# An antibody Fv against a haloarchaeal ArsR regulator

The target was an ArsR family transcriptional regulator from *Haloferax sulfurifontis*.

Target sequence: MAMDLEYDGGGSSENALEKLLTPVSKVSILRALLDARVPMNPTDICETAGLSKNAWYDNAEDLIDLGAVKKVGDAGNSPIYMANRENELVRALERVYDIAAARDRDDPADKAMLDVPDELLSDDG

Starting Fv, numbered sequentially along each chain: VH: QVQLQESGPGLVKPSETLSLTCTVSGYSISSGSIWGWIRQPPGKGLEWIGSIYSFGYADYNPSLKTRVTISVDTSKNQFSLKLSSVTAADTAVYYCARDGYRILKGSGRTLLELDIWGQGTMVTVSS VL: QSALTQPPSASGSPGQSVTISCTGTSSDFGRYNDVSWYQQHPGKAPKLMIYEVSKRPSGVPDRFSGSKSGNTASLTVSGLQAEDEADYYCSSTPKGPDLVFGGGTKLTVL

In silico complex, binder last:
Amino acid sequence: MAMDLEYDGGGSSENALEKLLTPVSKVSILRALLDARVPMNPTDICETAGLSKNAWYDNAEDLIDLGAVKKVGDAGNSPIYMANRENELVRALERVYDIAAARDRDDPADKAMLDVPDELLSDDG
Amino acid sequence: QVQLQESGPGLVKPSETLSLTCTVSGYSISSGSIWGWIRQPPGKGLEWIGSIYSFGYADYNPSLKTRVTISVDTSKNQFSLKLSSVTAADTAVYYCARDGYRILKGSGRTLLELDIWGQGTMVTVSS
Amino acid sequence: QSALTQPPSASGSPGQSVTISCTGTSSDFGRYNDVSWYQQHPGKAPKLMIYEVSKRPSGVPDRFSGSKSGNTASLTVSGLQAEDEADYYCSSTPKGPDLVFGGGTKLTVL
């Protein structure tokens, strides 16, 4: 369901946290950039996040305007972005992701399901 | 074979700027990778100073960030270190190194490891 | 500052196995549980021996092995040889681009 940007009914504008985390594509983009720890172009971001190119373009301006994502250069003709770890909200979200990842690794059910040798999970191509 | 070689003055006066260059042969810096500087005071351990991507973005050790600049010159296949306002505590062997990072499928995480090192150059800070 | 703790020294006789530990907090290792190990002979540059906790670069003998359990990483050198006498450093990337080294362990072959 597409978000209607004309919404402003009775309430104030959405707060920075809500704008940062909605739609869920923004969460996926931020997680991808935080997990990679290196700058990425939009193609790599989308592939890592499991998103279409349109999802990046629909969401990138808000993430940049909020200071969560920053452009750090160009590799050839491609702009390169990373998570802005100088942003206190980004640092807090990174901590949330770290805690969630640690819980997933310690879940006995997930361990049983993911007991696959690393060489089978490291297919790069 | 990929080789890294540090060059620069071995003696620097206190309060001045330490300046080193790493020349890369057998691999083009513009092809990618991350390029790092590490130092080791005599008889002590390794300390990461900072690293730079081929497109010019650098990350620095927070303890040195206010005094350090790393730059890359892809046309000369070199990257450089400047460390300002040096004191005797900056006396060390300085190494350049290549970071052979890669992004792991499925997790998006980056593995950072220094797979190729220069031979090191001793820099002494003394009057 | 984050720091990884290694014993300052370790020793073994030729042919034996020696294990060097590298201990930190969860935040010292970060969520990826990555560890690398470097060997440094006197007067020489460090050499990467182990990456991704347990993997060996090409040219590193399989008598060098790595593991990690909880917040302790280990380098094991089996079949000790005189040439293994060196300093050994662990490292991690706990957050962002930061690269953190352990204090180093001097391995002596008796």
């Amino acid at each position: 369901m597409a978000m209607d940007l004309e919404y402003d009914g009775g309430g104030s504008s959405e707060n920075a946290l809500e704008k940062l985390l909605t739609p869920v594509s923004k969460v996926s983009i931020l997680r991808a950039l935080l997990d990679a720890r290196v700058p990425m172009n939009p193609t790599d971001i989308c592939e890592t996040a499991g998103l279409s190119k349109n999802a990046w373009y629909d969401n990138a301006e808000d993430l940049i305007d909020l200071g969560a994502v920053k452009k750090v250069g160009d590799a050839g003709n491609s702009p390169i972005y990373m998570a802005n770890r100088e942003n206190e909200l980004v640092r807090a979200l990174e901590r949330v992701y770290d805690i969630a990842a640690a819980r997933d690794r310690d879940d006995p059910a997930d361990k049983a399901m993911l007991d696959v040798p690393d060489e089978l999970l490291s297919d790069d191509g | 074979q990929v080789q890294l070689q540090e060059s620069g003055p071995g003696l620097v006066k206190p309060s001045e700027t330490l300046s080193l260059t790493c020349t890369v042969s057998g691999y083009s810096i513009s092809s990618g990778s991350i390029w790092g500087w590490i130092r080791q005071p005599p008889g002590k351990g390794l300390e990461w100073i900072g690293s730079i991507y081929s497109f010019g973005y650098a990350d620095y050790n927070p303890s040195l960030k206010t005094r350090v600049t790393i730059s890359v010159d892809t046309s000369k296949n070199q990257f450089s270190l400047k460390l300002s306002s040096v004191t005797a505590a900056d006396t060390a062997v300085y190494y350049c190194a290549r970071d052979g990072y890669r992004i792991l499928k499925g997790s998006g995480r980056t593995l950072l490891e220094l797979d190729i090192w220069g031979q090191g150059t001793m820099v002494t800070v003394s009057s | 500052q984050s720091a990884l703790t290694q014993p300052p020294s370790a020793s073994g006789s030729p042919g034996q196995s020696v294990t060097i530990s590298c201990t930190g907090t969860s935040s010292d290792f970060g969520r990826y549980n990555d560890v690398s190990w470097y060997q440094q002979h006197p007067g020489k540059a460090p050499k990467l021996m182990i990456y991704e906790v347990s993997k060996r670069p090409s040219g590193v003998p399989d008598r060098f092995s790595g593991s990690k359990s909880g917040n302790t990483a280990s380098l094991t050198v089996s079949g000790l040889q005189a040439e293994d006498e060196a300093d050994y450093y662990c490292s991690s990337t706990p957050k962002g681009p930061d690269l953190v080294f352990g204090g180093g362990t001097k391995l002596t072959v008796l």

All structures and binding outcomes described here were predicted by a model, not measured in experiments.

## Heavy-chain loops and CDR-L3

Trial 1 combined heavy-chain Y57W with light-chain P94E and G96D, and underperformed the starting design in silico. Heavy-chain Tyr57, in CDR-H2, had rested against target Val72 and Met82, while the two CDR-L3 residues made little or no contact. The variant could not be placed reliably, leaving its contacts unknown.

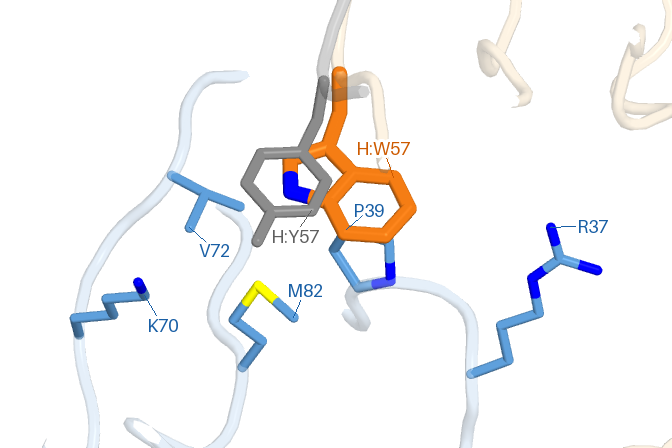
Heavy-chain Y57W, with the old side chain gray, the new one orange, and target residues including Val72 and Met82 blue. Throughout, dashed lines are the polar contacts of just the one model drawn; the text goes by what most predictions agree on, which may be fewer bonds.

Trial 2, heavy-chain I103L and T110D in CDR-H3, left predicted binding about level, and the incumbent stayed. Residue 103 exchanged target Val38 for Asp44, while Asp110 lost threonine's contact with target Val38 and its hydrogen bond to the Ala36 backbone. A new bond from light-chain Arg31 to the target Leu34 backbone may have compensated.

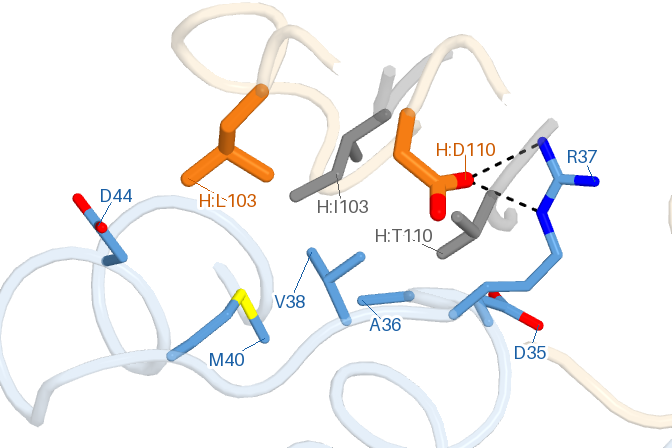
Heavy-chain T110D and I103L, with target Ala36, Val38 and Asp44.

In trial 3, heavy-chain R109Y and T110L with light-chain G96R brought a large predicted loss. No dependable pose emerged. Leucine lacked the hydroxyl of heavy-chain Thr110, and light-chain Arg96 might have been repelled by target Arg37 and Arg85, but neither effect was isolated.

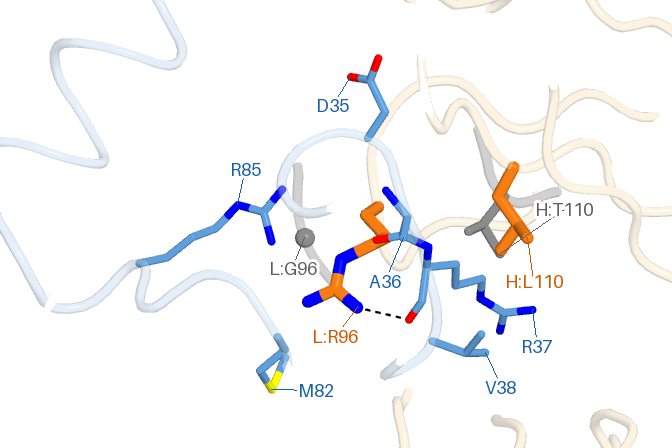
Light-chain G96R and heavy-chain T110L, with target Ala36, Arg37 and Arg85.

## CDR-H2 and the nonpolar patch

Heavy-chain Y53K and Y57L, in trial 4, made the Fv far less likely to bind, by the model. The tyrosines had covered target Val38, Pro39, Val72 and Met82. A charged lysine probably suited this nonpolar surface poorly, although the pose was too uncertain to show it.

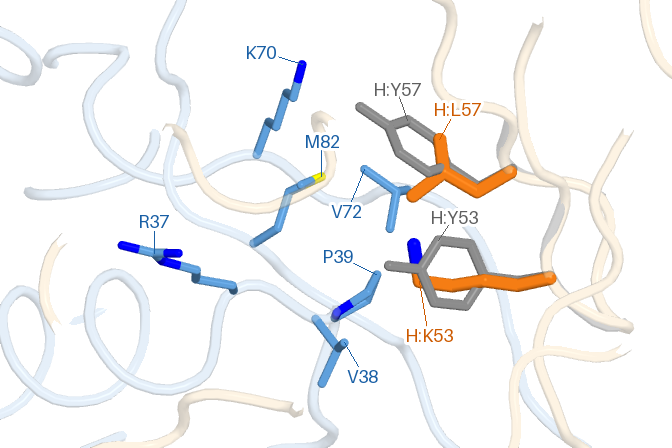
Heavy-chain Y57L and Y53K laid onto the earlier design's pose, with target Val38, Pro39, Val72 and Met82.

Trial 5 tested heavy-chain Y57T alone and yielded a poorer predicted binder, again without a trustworthy pose. Threonine was perhaps too short to reach target Val72 and Met82. The tryptophan and leucine variants, though confounded by other substitutions, suggested that tyrosine offered more than bulk.

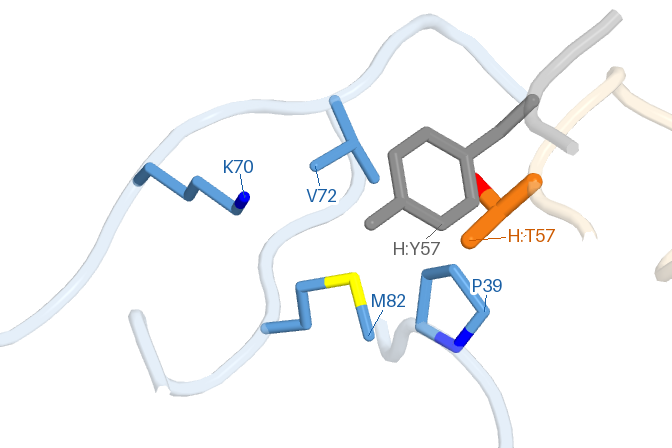
Heavy-chain Y57T, with target Pro39, Lys70, Val72 and Met82.

Trial 6 tested heavy-chain Y53I alone and yielded a better predicted binder, the new incumbent. Isoleucine kept the contact with target Val38 but loosened that with Pro39. In the shifted pose, heavy-chain Ile34 met target Arg37 and Val38, and heavy-chain Tyr57 reached Pro39. The smaller nonpolar side chain may have let its neighbors settle better, despite contacts lost elsewhere.

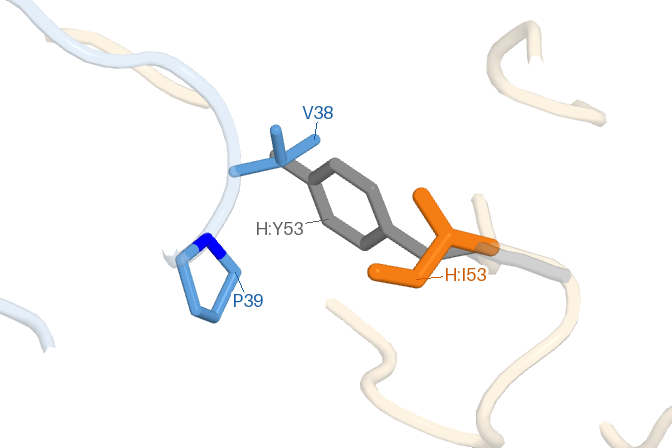
Heavy-chain Y53I beside target Val38 and Pro39, with the old binder laid onto the new pose.

## The loops around target Asp35 to Thr48

Trial 7 introduced heavy-chain D59E and I103R with light-chain Y32F, for a predicted gain; all three were carried forward. Heavy-chain Ile103 had lain against target Met40, whereas arginine formed a salt bridge with Asp44 and a hydrogen bond to Thr48, a plausible match for that polar helix. In CDR-L1, Phe32 stayed against target Asp35 without tyrosine's hydrogen bonds to Asp35 and Tyr97. Heavy-chain residue 59 made no lasting contact in either form. The pose moved, and credit could not be apportioned.

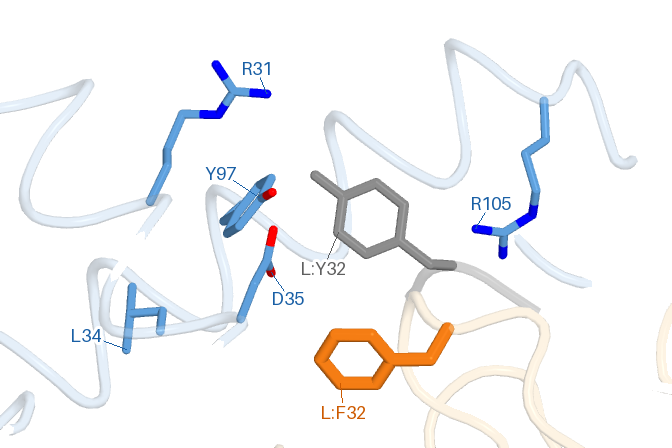
Light-chain Y32F, with target Leu34, Asp35 and Tyr97.

Trial 8 paired the heavy-chain reversion I53Y with light-chain D98L and underperformed the incumbent in silico. Tyrosine again covered target Val38 and Pro39, but heavy-chain Ile34 lost its contacts with Arg37 and Val38, and heavy-chain Asp99 its salt bridge to Arg37. Light-chain residue 98 stayed off the target. Read with trial 6, this pointed to tyrosine as the likelier cause.

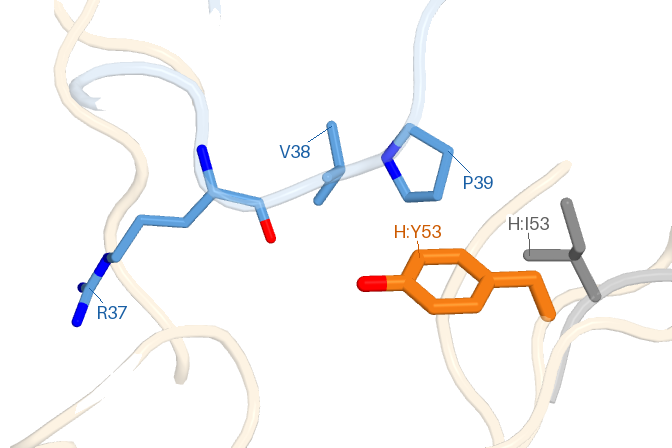
Heavy-chain I53Y, with target Arg37, Val38 and Pro39.

With heavy-chain D99N, R103Y and L111M, trial 9 produced a far poorer predicted binder. Tyr103 still hydrogen-bonded to target Thr48, but the salt bridges from positions 99 and 103 to target Arg37 and Asp44 vanished, as did the backbone bond from position 111 to Arg37. Removing two complementary charges at once was a plausible cause.

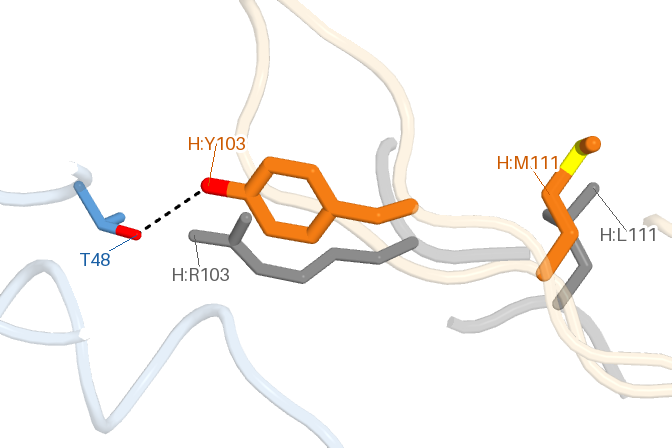
Heavy-chain R103Y and L111M with target Thr48, the old binder laid onto the new pose.

## CDR-L3, CDR-H3 and the target's acidic surfaces

Trial 10, heavy-chain E113R with light-chain T93H and K95R, outperformed the incumbent in silico and replaced it. Both light-chain positions had only grazed the target. In the new pose, the His93 backbone hydrogen-bonded to target Arg37, while light-chain Arg95 lay against target Glu94 and formed a salt bridge with target Asp98. Heavy-chain residue 113 had no stable partner before or after. Added positive charge may have suited this acidic target.

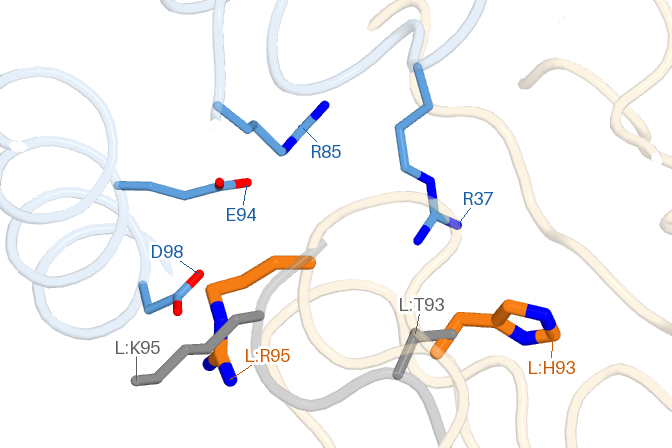
Light-chain K95R and T93H with target Arg37, Glu94 and Asp98, the old binder laid onto the new pose.

Heavy-chain Y101Q and L112Q gave a predicted loss in trial 11. Gln101 still touched target Asp124 but lost tyrosine's contact with Val38 and its hydrogen bond to the Gly125 backbone. Gln112 only brushed target Arg37, against which leucine had packed. Flexible amides apparently replaced these nonpolar surfaces poorly.

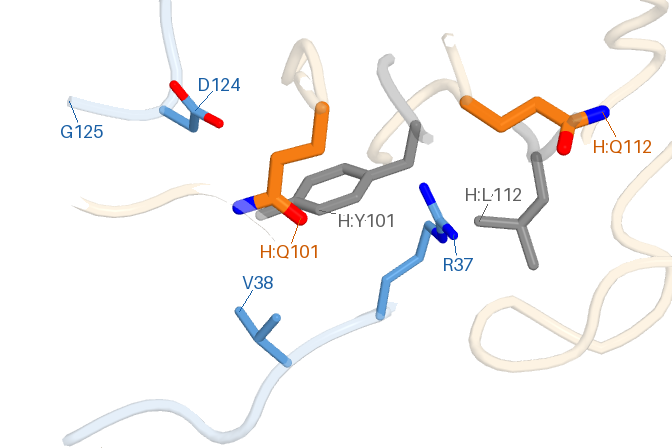
Heavy-chain Y101Q and L112Q, with target Arg37, Val38, Asp124 and Gly125.

In trial 12, heavy-chain L111W and D115N with the light-chain framework substitution Y51K left the Fv much less likely to bind, by the model. All three positions had made little or no contact. Now Trp111 reached target Met113 and Lys51 paired with target Asp118, while Asn115 remained unengaged. However, the pose changed, parting heavy-chain Ile53 from target Met82 and heavy-chain Tyr57 from the Arg85 backbone. Contacts with the target's tail may have come at the expense of CDR-H2.

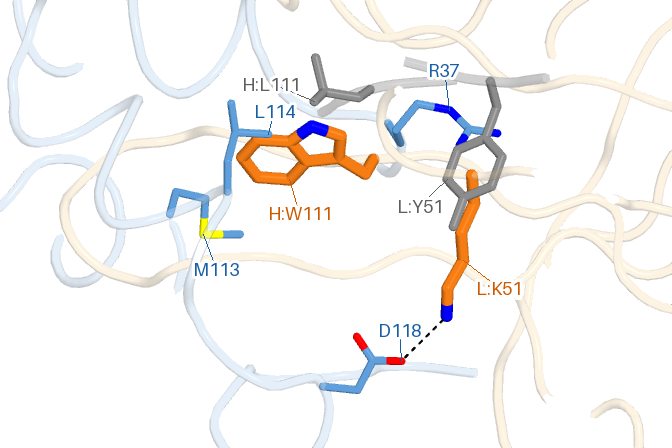
Heavy-chain L111W and light-chain Y51K, with target Arg37, Met113 and Asp118.

## Light-chain loops and the interface rim

Trial 13 combined heavy-chain E59D and G106L with light-chain F32T, at a large predicted loss. Shortening heavy-chain Glu59 removed its contact with target Arg85, and Leu106, replacing an unengaged glycine, scarcely reached target Thr48. Light-chain Thr32 gave up the ring's packing against target Asp35 and Arg37 and merely skimmed Leu114. Either shortened side chain could have contributed.

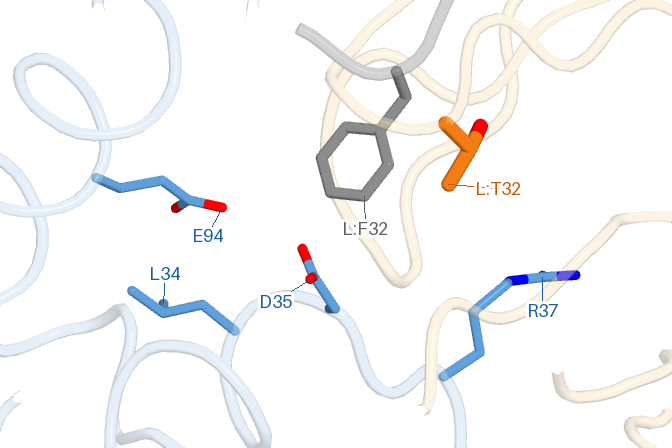
Light-chain F32T, with target Leu34, Asp35, Arg37 and Glu94.

Light-chain D98L and L99A, in trial 14, made the Fv more likely to bind, by the model, and both were kept. Neither CDR-L3 position engaged the target before or after. Heavy-chain Tyr57 gained target Val72, while heavy-chain Tyr101 left target Asp124 and light-chain Arg95 lost its salt bridge. These contacts did not explain the result.

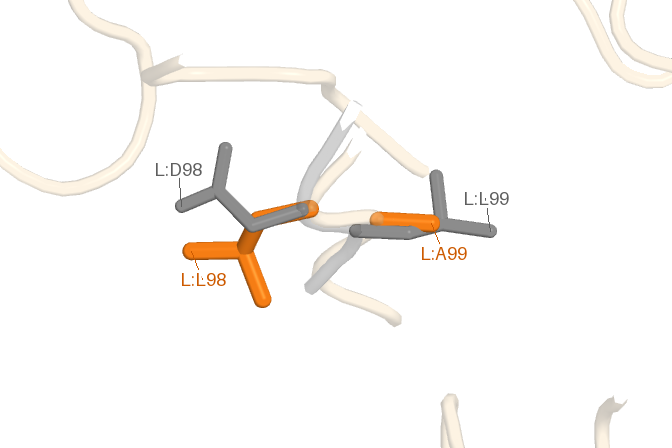
Light-chain D98L and L99A, with no target residue near enough to draw.

Trial 15 made the single light-chain substitution F32R and underperformed badly in silico. Arginine preserved the packing against target Asp35 and Arg37 and added a salt bridge to Asp35. Yet as the pose shifted, heavy-chain Arg109 lost its own bridge to Asp35, and heavy-chain Tyr57 lost hydrogen bonds to the target backbone at Ala83 and Arg85. The new charge may have competed for an acid that already had partners.

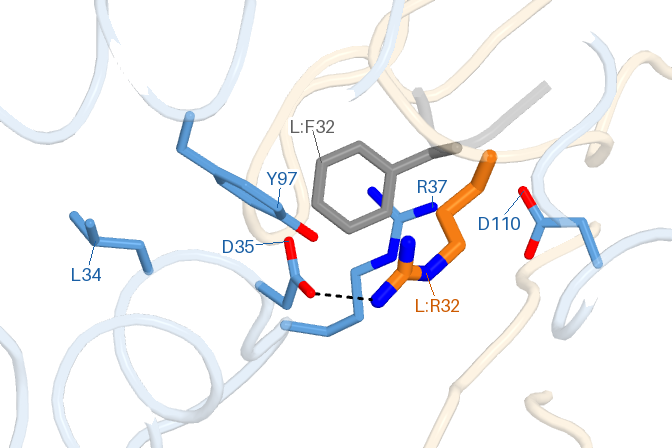
Light-chain F32R, with target Asp35, Arg37 and Tyr97.

Trial 16 joined heavy-chain R102Y and R113Y to light-chain S26E and gave a much poorer predicted binder. In the incumbent, heavy-chain Arg102 lay against target Leu121 and heavy-chain Arg113 paired with target Asp124; the tyrosines kept neither contact. Light-chain position 26, previously clear of the target, made only glancing contacts. Release of the acidic tail probably contributed, alongside disturbed CDR-H2 packing.

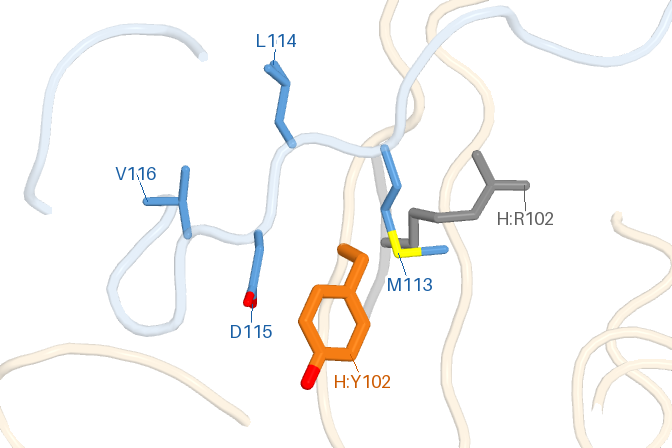
Heavy-chain R102Y with target Met113 to Val116, the old binder laid onto the new pose.

## The assembled interface

The best design came from trial 14 and was a far better predicted binder than the start, with a confidently modelled interface. It carried heavy-chain Y53I, D59E, I103R and E113R, and light-chain Y32F, T93H, K95R, D98L and L99A.

Final sequence: VH: QVQLQESGPGLVKPSETLSLTCTVSGYSISSGSIWGWIRQPPGKGLEWIGSIISFGYAEYNPSLKTRVTISVDTSKNQFSLKLSSVTAADTAVYYCARDGYRRLKGSGRTLLRLDIWGQGTMVTVSS VL: QSALTQPPSASGSPGQSVTISCTGTSSDFGRFNDVSWYQQHPGKAPKLMIYEVSKRPSGVPDRFSGSKSGNTASLTVSGLQAEDEADYYCSSHPRGPLAVFGGGTKLTVL

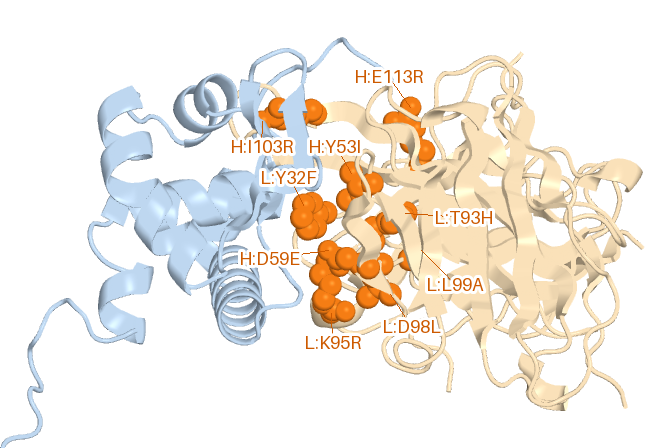
The whole final complex, with the target pale blue, the binder pale orange and side chains that differ from the start as orange spheres.

At the target's nonpolar patch, the predictions favored isoleucine over tyrosine at heavy-chain 53, the only gain traced to a single substitution. They also favored heavy-chain Tyr57, which packed against target Lys70, Val72 and Met82 while hydrogen-bonding to the nearby backbone. Around target Asp35 to Val38, the preferred design combined packing from heavy-chain Tyr101 and Leu112 and light-chain Phe32 with hydrogen bonds from heavy-chain Thr110 and the CDR-L3 backbone.

Complementary charges completed the modelled interface. Light-chain Arg31 and heavy-chain Arg109 and Arg113 met target acids, while light-chain Asp34 and heavy-chain Glu59 paired with target Arg37 and Arg85, respectively. Heavy-chain Arg103 reached target Met40 and Thr48.

The predictions disfavored replacing heavy-chain Tyr57 or putting arginine at light-chain 32. Less certainly, because substitutions came in groups, they disfavored making the packing residues polar or neutralizing paired charges in CDR-H3. Even a new salt bridge accompanied a large predicted loss when it came with the breaking of heavy-chain Tyr57's bonds to the target backbone.